The target is a bacterial Roadblock/LAMTOR2 domain-containing protein.

Target sequence: MAKLDQLIREIQTELGADFLYMEVVGSDGLSIAGANLTSLDVAAVAARLTMVVKLAGKVADKLNLGEVEENLITVDKGYSLMHELGDGSYFVVLGLARDAALGVARMLMKDYSEQLWDAIPR

Starting nanobody, numbered sequentially along the chain: EVQLVESGGGLVQAGESLRLSCAASGSNSPIKRAGWYRQPPGKQREGVAAIKSNGSTHYAESVKGRFAISKANAKNTVYLQMNSLRPEDTAVYYCKVRIDDDYYWGQGTQVTVSS

Predicted structure:
Amino acid sequence: MAKLDQLIREIQTELGADFLYMEVVGSDGLSIAGANLTSLDVAAVAARLTMVVKLAGKVADKLNLGEVEENLITVDKGYSLMHELGDGSYFVVLGLARDAALGVARMLMKDYSEQLWDAIPR
Amino acid sequence: EVQLVESGGGLVQAGESLRLSCAASGSNSPIKRAGWYRQPPGKQREGVAAIKSNGSTHYAESVKGRFAISKANAKNTVYLQMNSLRPEDTAVYYCKVRIDDDYYWGQGTQVTVSS
Repeated sequence: MAKLDQLIREIQTELGADFLYMEVVGSDGLSIAGANLTSLDVAAVAARLTMVVKLAGKVADKLNLGEVEENLITVDKGYSLMHELGDGSYFVVLGLARDAALGVARMLMKDYSEQLWDAIPR
Repeated sequence: EVQLVESGGGLVQAGESLRLSCAASGSNSPIKRAGWYRQPPGKQREGVAAIKSNGSTHYAESVKGRFAISKANAKNTVYLQMNSLRPEDTAVYYCKVRIDDDYYWGQGTQVTVSS
């Protein structure tokens, strides 16, 4: 757990003021680790966004579109970026400020994805 | 109902190779994604390797360059080729596969690497 928390703090530092929350979530909808600078209920965020990730996967399968690489929800208060880890049984939810540079966030998800997956206690 | 059978484990000397297999039965649907996990003695289960349906792979840093995950869709089977084995690779190895929307765990197979 300490390694996963450290990686989350590193990502938080790299994003600075753009960072709102980050959760590492299992396919069962349960958050394993995270950091949250908002008043949002982390458990509700994890559970509800798991439904989005699963539905996106079903749509891609039904329409034969290939593998889903990310999900992005853009709202007036910011972004929620979802990125799968490893075999897809875990994913990251990254909450970002509305003026965040998505390119940086995507780079961090790509660069950290293996370390995050390796650090998940199982 | 889906059942997974891991095989290919055993006792080997350091530096040798093993190939693990994980065969899925009880479903007509293919394995979409798969992973190998291991539980060393006295430690928590950790991720080893993963493969997605498009063939992309992920590996734990401790096994990069030595292990290779693959899948044979026609046999609905996932493999882990383990080369240059070390005593620290000793563990019970589990496959985890996604079929349709659900993930399934295998029963585990013991790998023991003696020095």

Every structure and outcome here comes from computation, not from a laboratory assay.

## Design 1

Problem: Were the binder to carry K52→R in CDR2, how would it fare relative to the starting sequence?

Solution: Likely better. The starting binder has no reliable placement on the target, whereas R52 lies against target E67 and E84 and hydrogen-bonds to the backbone of E84 and G86. Arginine offers more hydrogen-bond donors than lysine, which probably helps anchor it in this acidic patch. This becomes the parent sequence.

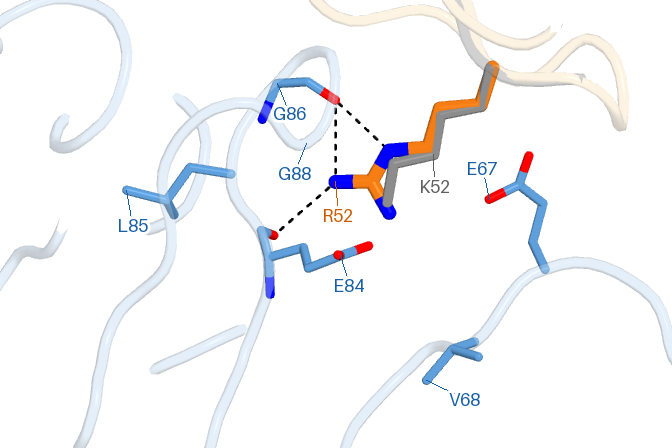
K52→R near target E67, E84 and G86, with the old side chain gray, the new one orange and target residues blue. Here and below, any dashes link polar atoms that lie close in one sampled model; some don't hold up in repeat predictions, and the text doesn't count them.

## Design 2

Problem: Is a variant with G35→F in CDR1 and Y59→R in CDR2 expected to keep, gain or lose binding?

Solution: Likely to lose a great deal. In the parent, binder G35 grazes target D87 and binder Y59 grazes target E114; the variant cannot be placed reliably. A ring may not fit where glycine sits, but the paired changes cannot be judged separately. Both are dropped.

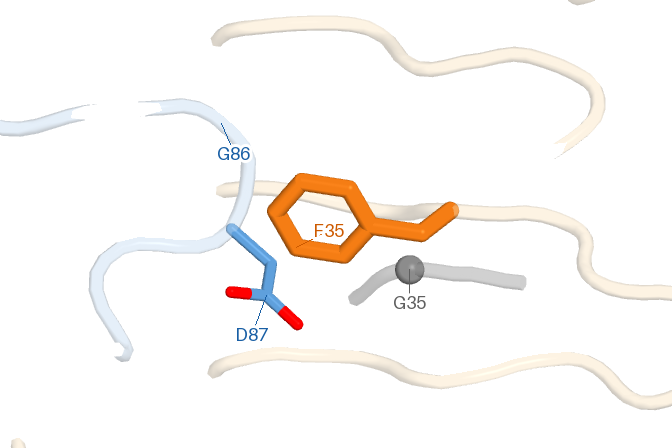
G35→F beside target G86 and D87.

## Design 3

Problem: What is the verdict on H58→F in CDR2?

Solution: Predicted to be strongly beneficial. Both rings rest on target G86, but the less polar phenylalanine may be better at covering a glycine's exposed backbone. The backbones of binder Y59 and E61 gain hydrogen bonds to target E114 and D118, respectively, although binder Y37 loses one to target S89. F58 joins the parent sequence.

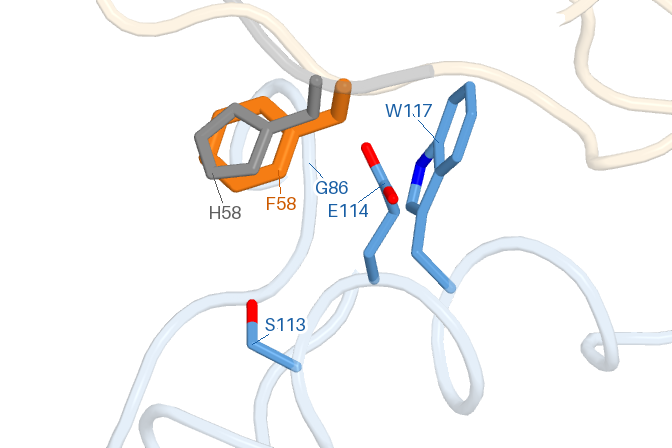
H58→F among target G86, S113, E114 and W117.

## Design 4

Problem: How would a binder carrying A50→V in CDR2 compare with the parent sequence?

Solution: Likely on par. Valine touches the same target residues as alanine, G86, D87 and W117, so a slightly larger nonpolar group seems to fit. Binder K32 and K96 gain salt bridges to target D61 and D87, while binder R45 loses a backbone hydrogen bond to target R122. The parent keeps A50.

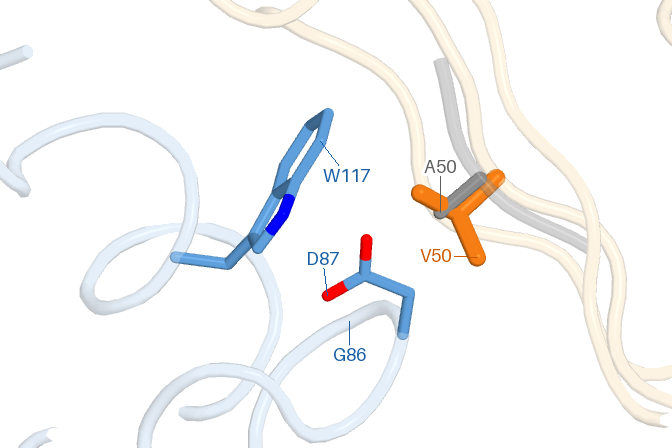
A50→V facing target G86, D87 and W117.

## Design 5

Problem: Should A50→N preserve, strengthen or weaken binding?

Solution: It is likely to weaken it greatly. Alanine nestles against target G86, D87 and W117, but with asparagine no dependable complex emerges. Since valine is tolerated, the trouble may be a polar amide buried without suitable partners. The change is discarded.

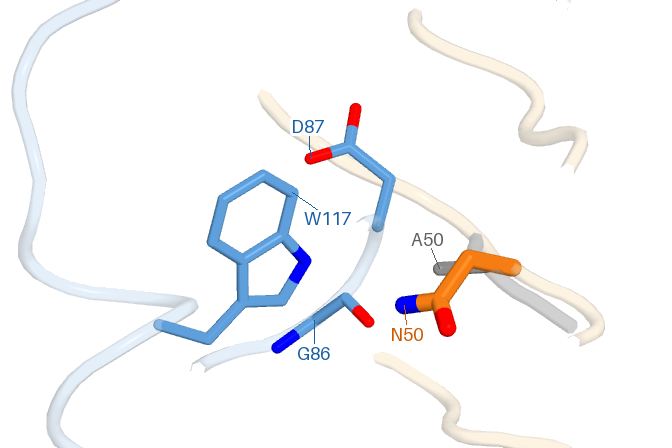
A50→N with target G86, D87 and W117.

## Design 6

Problem: What is the verdict on F58→I?

Solution: Predicted to be strongly detrimental. Isoleucine still meets target G86 and also reaches E114, but hydrogen bonds from binder R52, Y59 and E61 to target E84, E114 and D118 disappear. Hydrophobicity alone appears insufficient; a flat ring may seat CDR2 in a way a branched chain cannot. F58 stays.

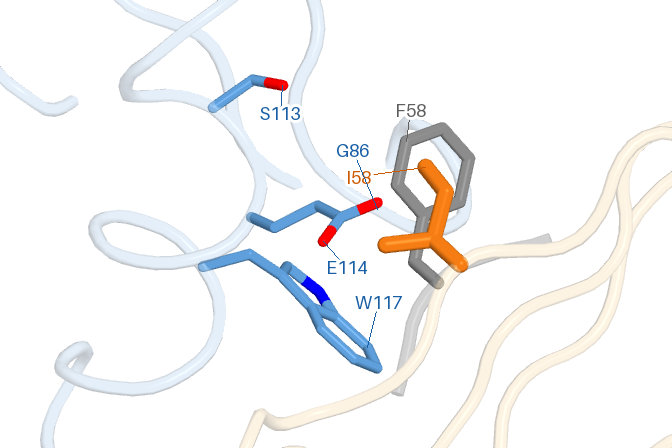
F58→I near target G86, E114 and W117.

## Design 7

Problem: Were the binder to carry both S53→G and F58→N in CDR2, how would it fare?

Solution: Likely far worse than the parent. Binder G53 keeps the backbone hydrogen bond to target E67 but lacks serine's side-chain bond. Binder N58 touches target G86 and hydrogen-bonds to E114. Meanwhile, binder R52 trades its backbone partners, target E84 and G86, for the V68 backbone and a salt bridge with E84. Either change could be responsible, and neither is kept.

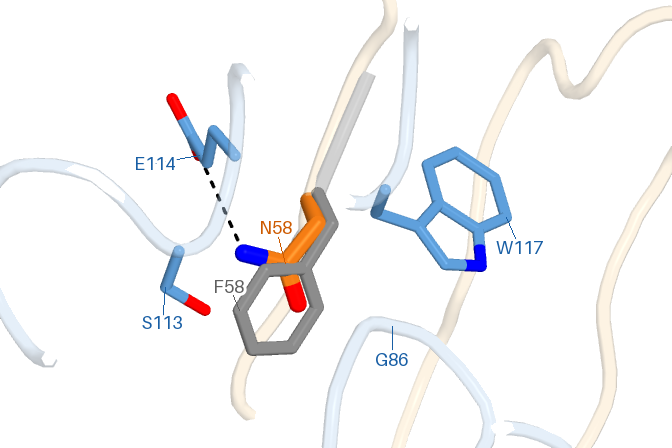
F58→N near target G86, E114 and W117.

## Design 8

Problem: Is the CDR2 variant N54→K expected to keep, gain or lose binding?

Solution: Likely to lose much of it. Like asparagine, the binder's new lysine leans on target E67, and it adds a backbone hydrogen bond there. The contacts do not explain the loss, though no salt bridge forms despite the opposite charges. The parent retains N54.

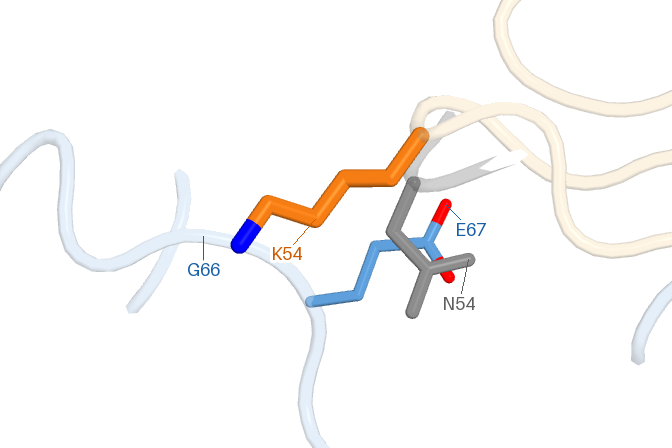
N54→K beside target G66 and E67.

## Design 9

Problem: What is the verdict on R98→M together with D101→N in CDR3?

Solution: Predicted to be beneficial. Binder M98 gives up arginine's salt bridge to target D61 and finds no lasting contact. Binder N101 stays against target K58, losing aspartate's salt bridge but also removing a negative charge close to target D61. Relief of that repulsion may outweigh the lost bridges, though neither change is tested alone. Both enter the parent sequence.

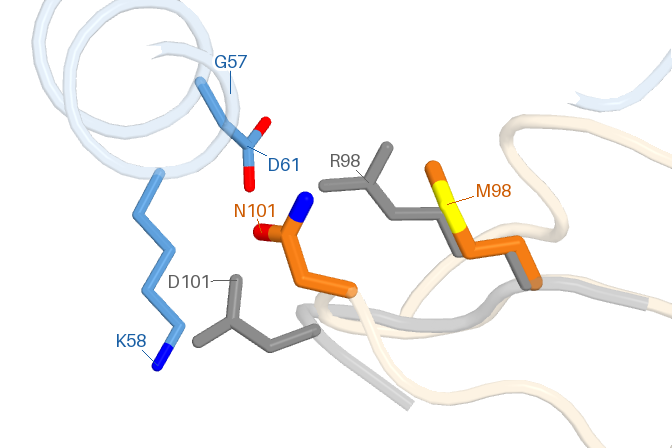
R98→M and D101→N near target G57, K58 and D61.

## Design 10

Problem: How would a binder with G35→L in CDR1 fare against the parent sequence?

Solution: Likely far worse. Glycine only brushes target D87, yet leucine leaves the binder without a credible position on the target. Together with the earlier variant containing F35, this suggests there is no room for a bulky side chain. G35 stays.

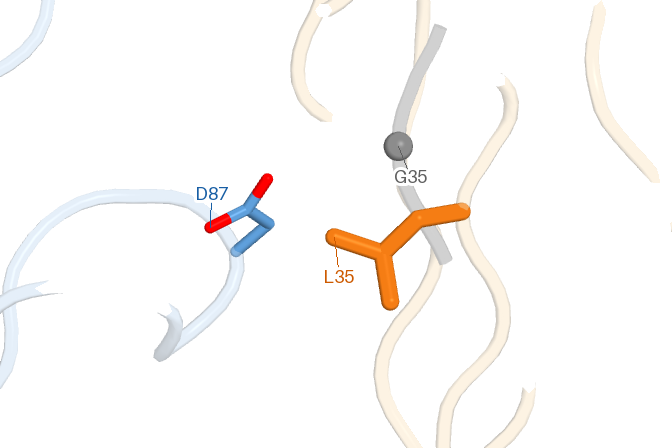
G35→L next to target D87.

## Design 11

Problem: Would A50→Q be expected to maintain, raise or lower binding?

Solution: Likely to lower it sharply. Of alanine's target partners, G86, D87 and W117, glutamine keeps only D87. Binder Y37 also leaves target W117 and R122, and new contacts from binder K32, R33 and R52 do not appear to compensate. As with asparagine, an amide seems ill suited to this snug site. A50 remains.

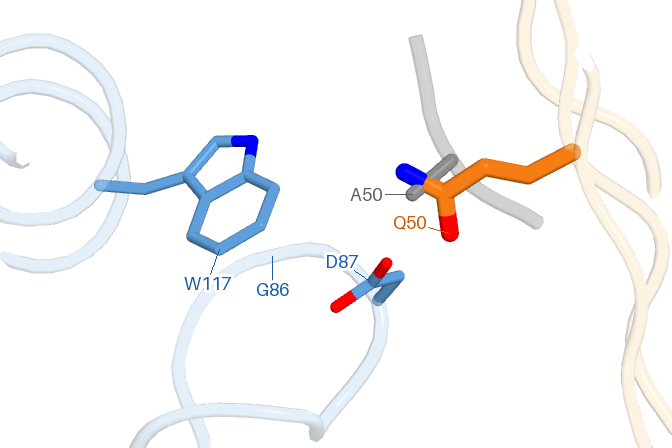
A50→Q facing target G86, D87 and W117.

## Design 12

Problem: What is the verdict on T57→K in CDR2 combined with Y103→D in CDR3?

Solution: Predicted to be neutral. Either residue at binder position 57 only skims target E114. Binder D103 loses tyrosine's contact with target S89 and its hydrogen bonds to the backbone of D87, G88 and S89. New links from binder K96 to target D87 and binder N101 to target D61 may offset this. The parent is unchanged.

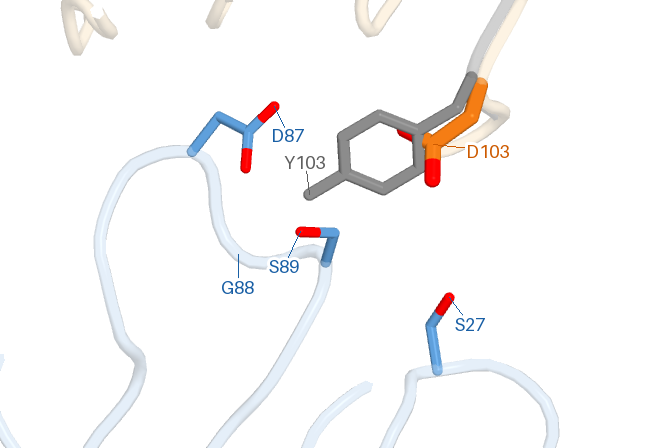
Y103→D by target S27, D87, G88 and S89.

## Design 13

Problem: Were the binder to carry Y103→F, how would it compare with the parent sequence?

Solution: Likely better. Removing the hydroxyl sacrifices hydrogen bonds to the target's backbone, but the ring now lies against target S27, D87 and G88 as well as S89. Binder K32 and N101 gain contacts with target D61, and binder R33 with target D87. A closer fit seems worth more than the lost bonds. F103 is carried forward.

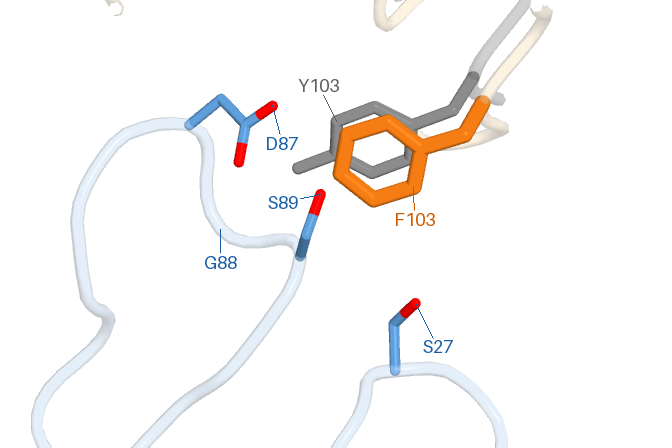
Y103→F against target S27, D87, G88 and S89.

## Design 14

Problem: Is the CDR3 variant D100→L expected to keep, gain or lose binding?

Solution: Likely to keep it. The binder's aspartate has only a glancing contact with target K58, and leucine has no consistent partner. This position probably lies too far out for its chemistry to matter much. The parent keeps D100.

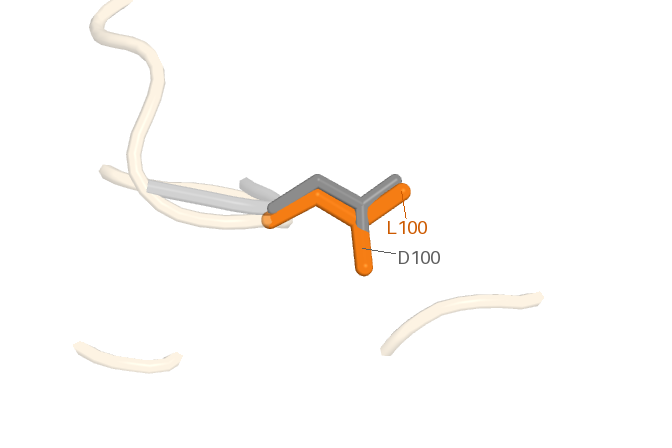
D100→L, with no target residue near enough to be drawn.

## Design 15

Problem: What is the verdict on N54→G?

Solution: Predicted to be detrimental. Asparagine rests against target E67, which glycine scarcely reaches, although binder R45 gains a backbone hydrogen bond to target R122. Since lysine also fares poorly, this CDR2 position may prefer a side chain of asparagine's moderate size. N54 stays.

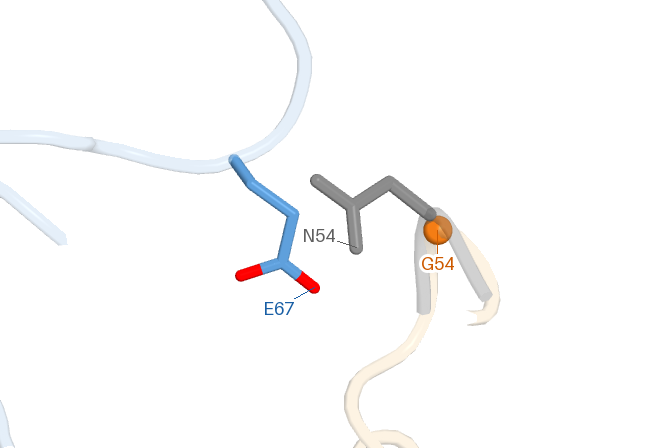
N54→G beside target E67.

## Design 16

Problem: How would the binder fare with F58→H and F103→Y together?

Solution: Likely worse than the parent. Binder H58 shifts from target G86 to E114 and W117 and hydrogen-bonds to D118, while binder Y59 loses its backbone bond to E114. Binder Y103 regains hydrogen bonds to the target's 87–89 backbone, but its close contact with D87 goes. The result agrees with the earlier single changes favoring phenylalanine at each position, and both phenylalanines stay.

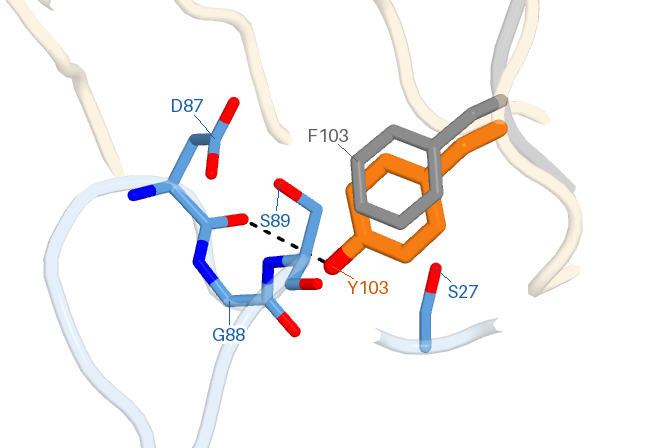
F103→Y near target S27, D87, G88 and S89.

## Design 17

Problem: Should F103→W preserve, strengthen or weaken binding?

Solution: It is likely to weaken it greatly. Phenylalanine meets target S27, D87, G88 and S89, whereas tryptophan meets only D87. Binder R33 comes away from target D87, and binder D102 loses its salt bridge with target K54. The double ring is probably too large to settle here, and it is not adopted.

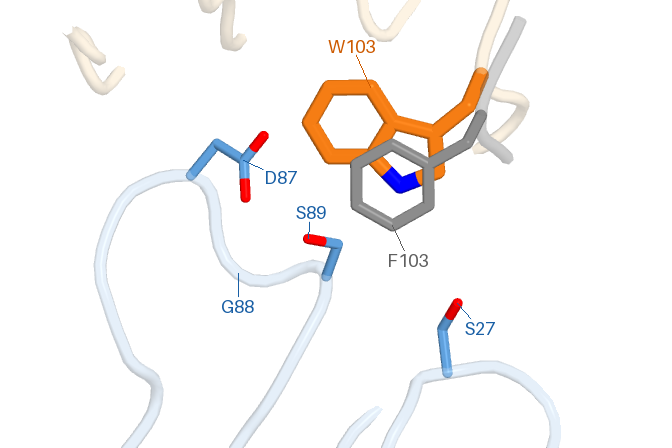
F103→W by target S27, D87, G88 and S89.

## Design 18

Problem: What is the verdict on F58→D?

Solution: Predicted to be strongly detrimental. Aspartate abandons the ring's contact with target G86 and finds no stable replacement. Binder A50 also leaves G86, and binder R33 and Y37 part from target D87 and R122. Beyond the missing ring, a negative charge is probably unwelcome near target E114 and D118. F58 is retained.

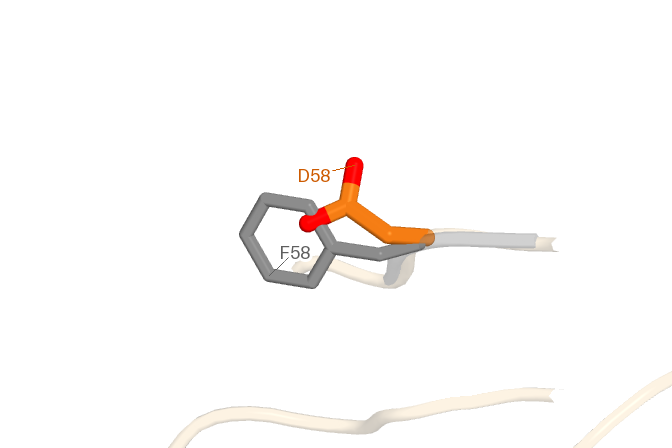
F58→D with the old binder laid onto the new pose and no target residue close enough to be drawn.

## Design 19

Problem: Were the binder to carry N101→P in CDR3, how would it fare relative to the parent sequence?

Solution: Likely worse. Asparagine lies against target K54 and K58 and hydrogen-bonds to D61; proline holds none of these contacts. Binder D102 loses its salt bridge with target K54, and binder D100 comes close to the like-charged target D61. Proline cannot donate a hydrogen bond and may also reshape the loop. N101 stays.

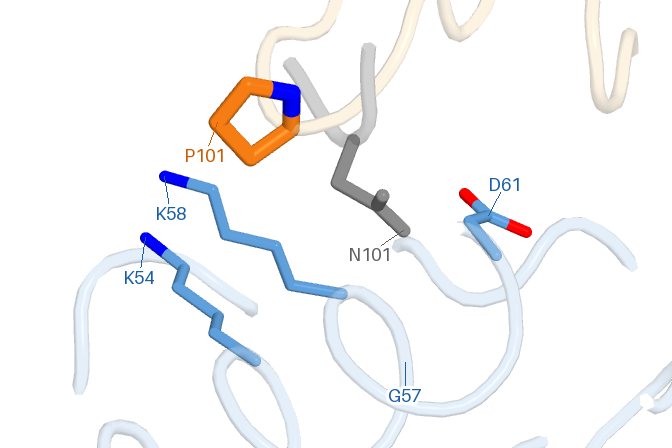
N101→P near target K54, G57, K58 and D61.

## What this target wants

The best binder overall is design 13, which carries K52→R, H58→F, R98→M, D101→N and Y103→F. It is predicted to bind far better than the starting sequence, with a confidently modelled interface.

Final sequence: EVQLVESGGGLVQAGESLRLSCAASGSNSPIKRAGWYRQPPGKQREGVAAIRSNGSTFYAESVKGRFAISKANAKNTVYLQMNSLRPEDTAVYYCKVMIDNDFYWGQGTQVTVSS

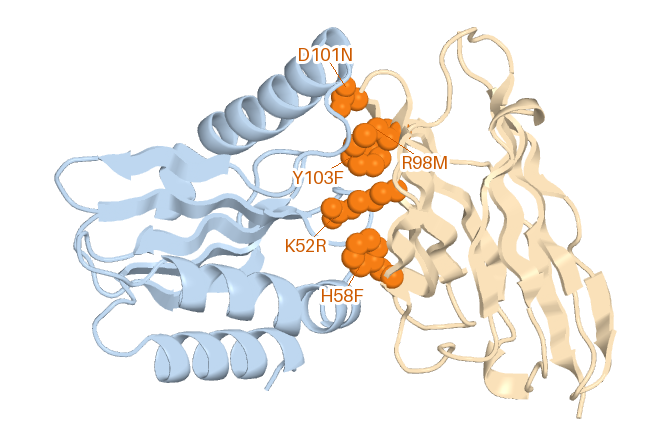
The final complex, with the target pale blue, the binder pale orange and side chains that differ from the start as orange spheres.

The predictions favor a binder that closes around the target's G86–S89 loop. Phenylalanine suits binder position 58, against target G86, and position 103, against target S27 and D87–S89. Between them, binder position 50 needs a small nonpolar side chain, alanine or valine, and position 35 is best left as glycine.

Around this center, the modelled interface is polar. Binder R52 hydrogen-bonds to the backbone of target E84 and G86, R33 forms salt bridges with target E67 and E84, and S53 and N54 also engage E67. Along the target's K54–D61 helix, the favored arrangement has a neutral amide at binder position 101, flanked by salt bridges from binder D102 to target K54 and binder K32 to target D61. Binder Y37, Y59, E61 and K64 add polar contacts, while position 100 appears to contribute little.

In the binder, the predictions argue against bulk at 35, amides at 50, lysine or glycine at 54, histidine, isoleucine or aspartate at 58, proline at 101 and tryptophan at 103. At the center of this site, they tend to reward a well-fitting side chain over one that offers extra hydrogen bonds.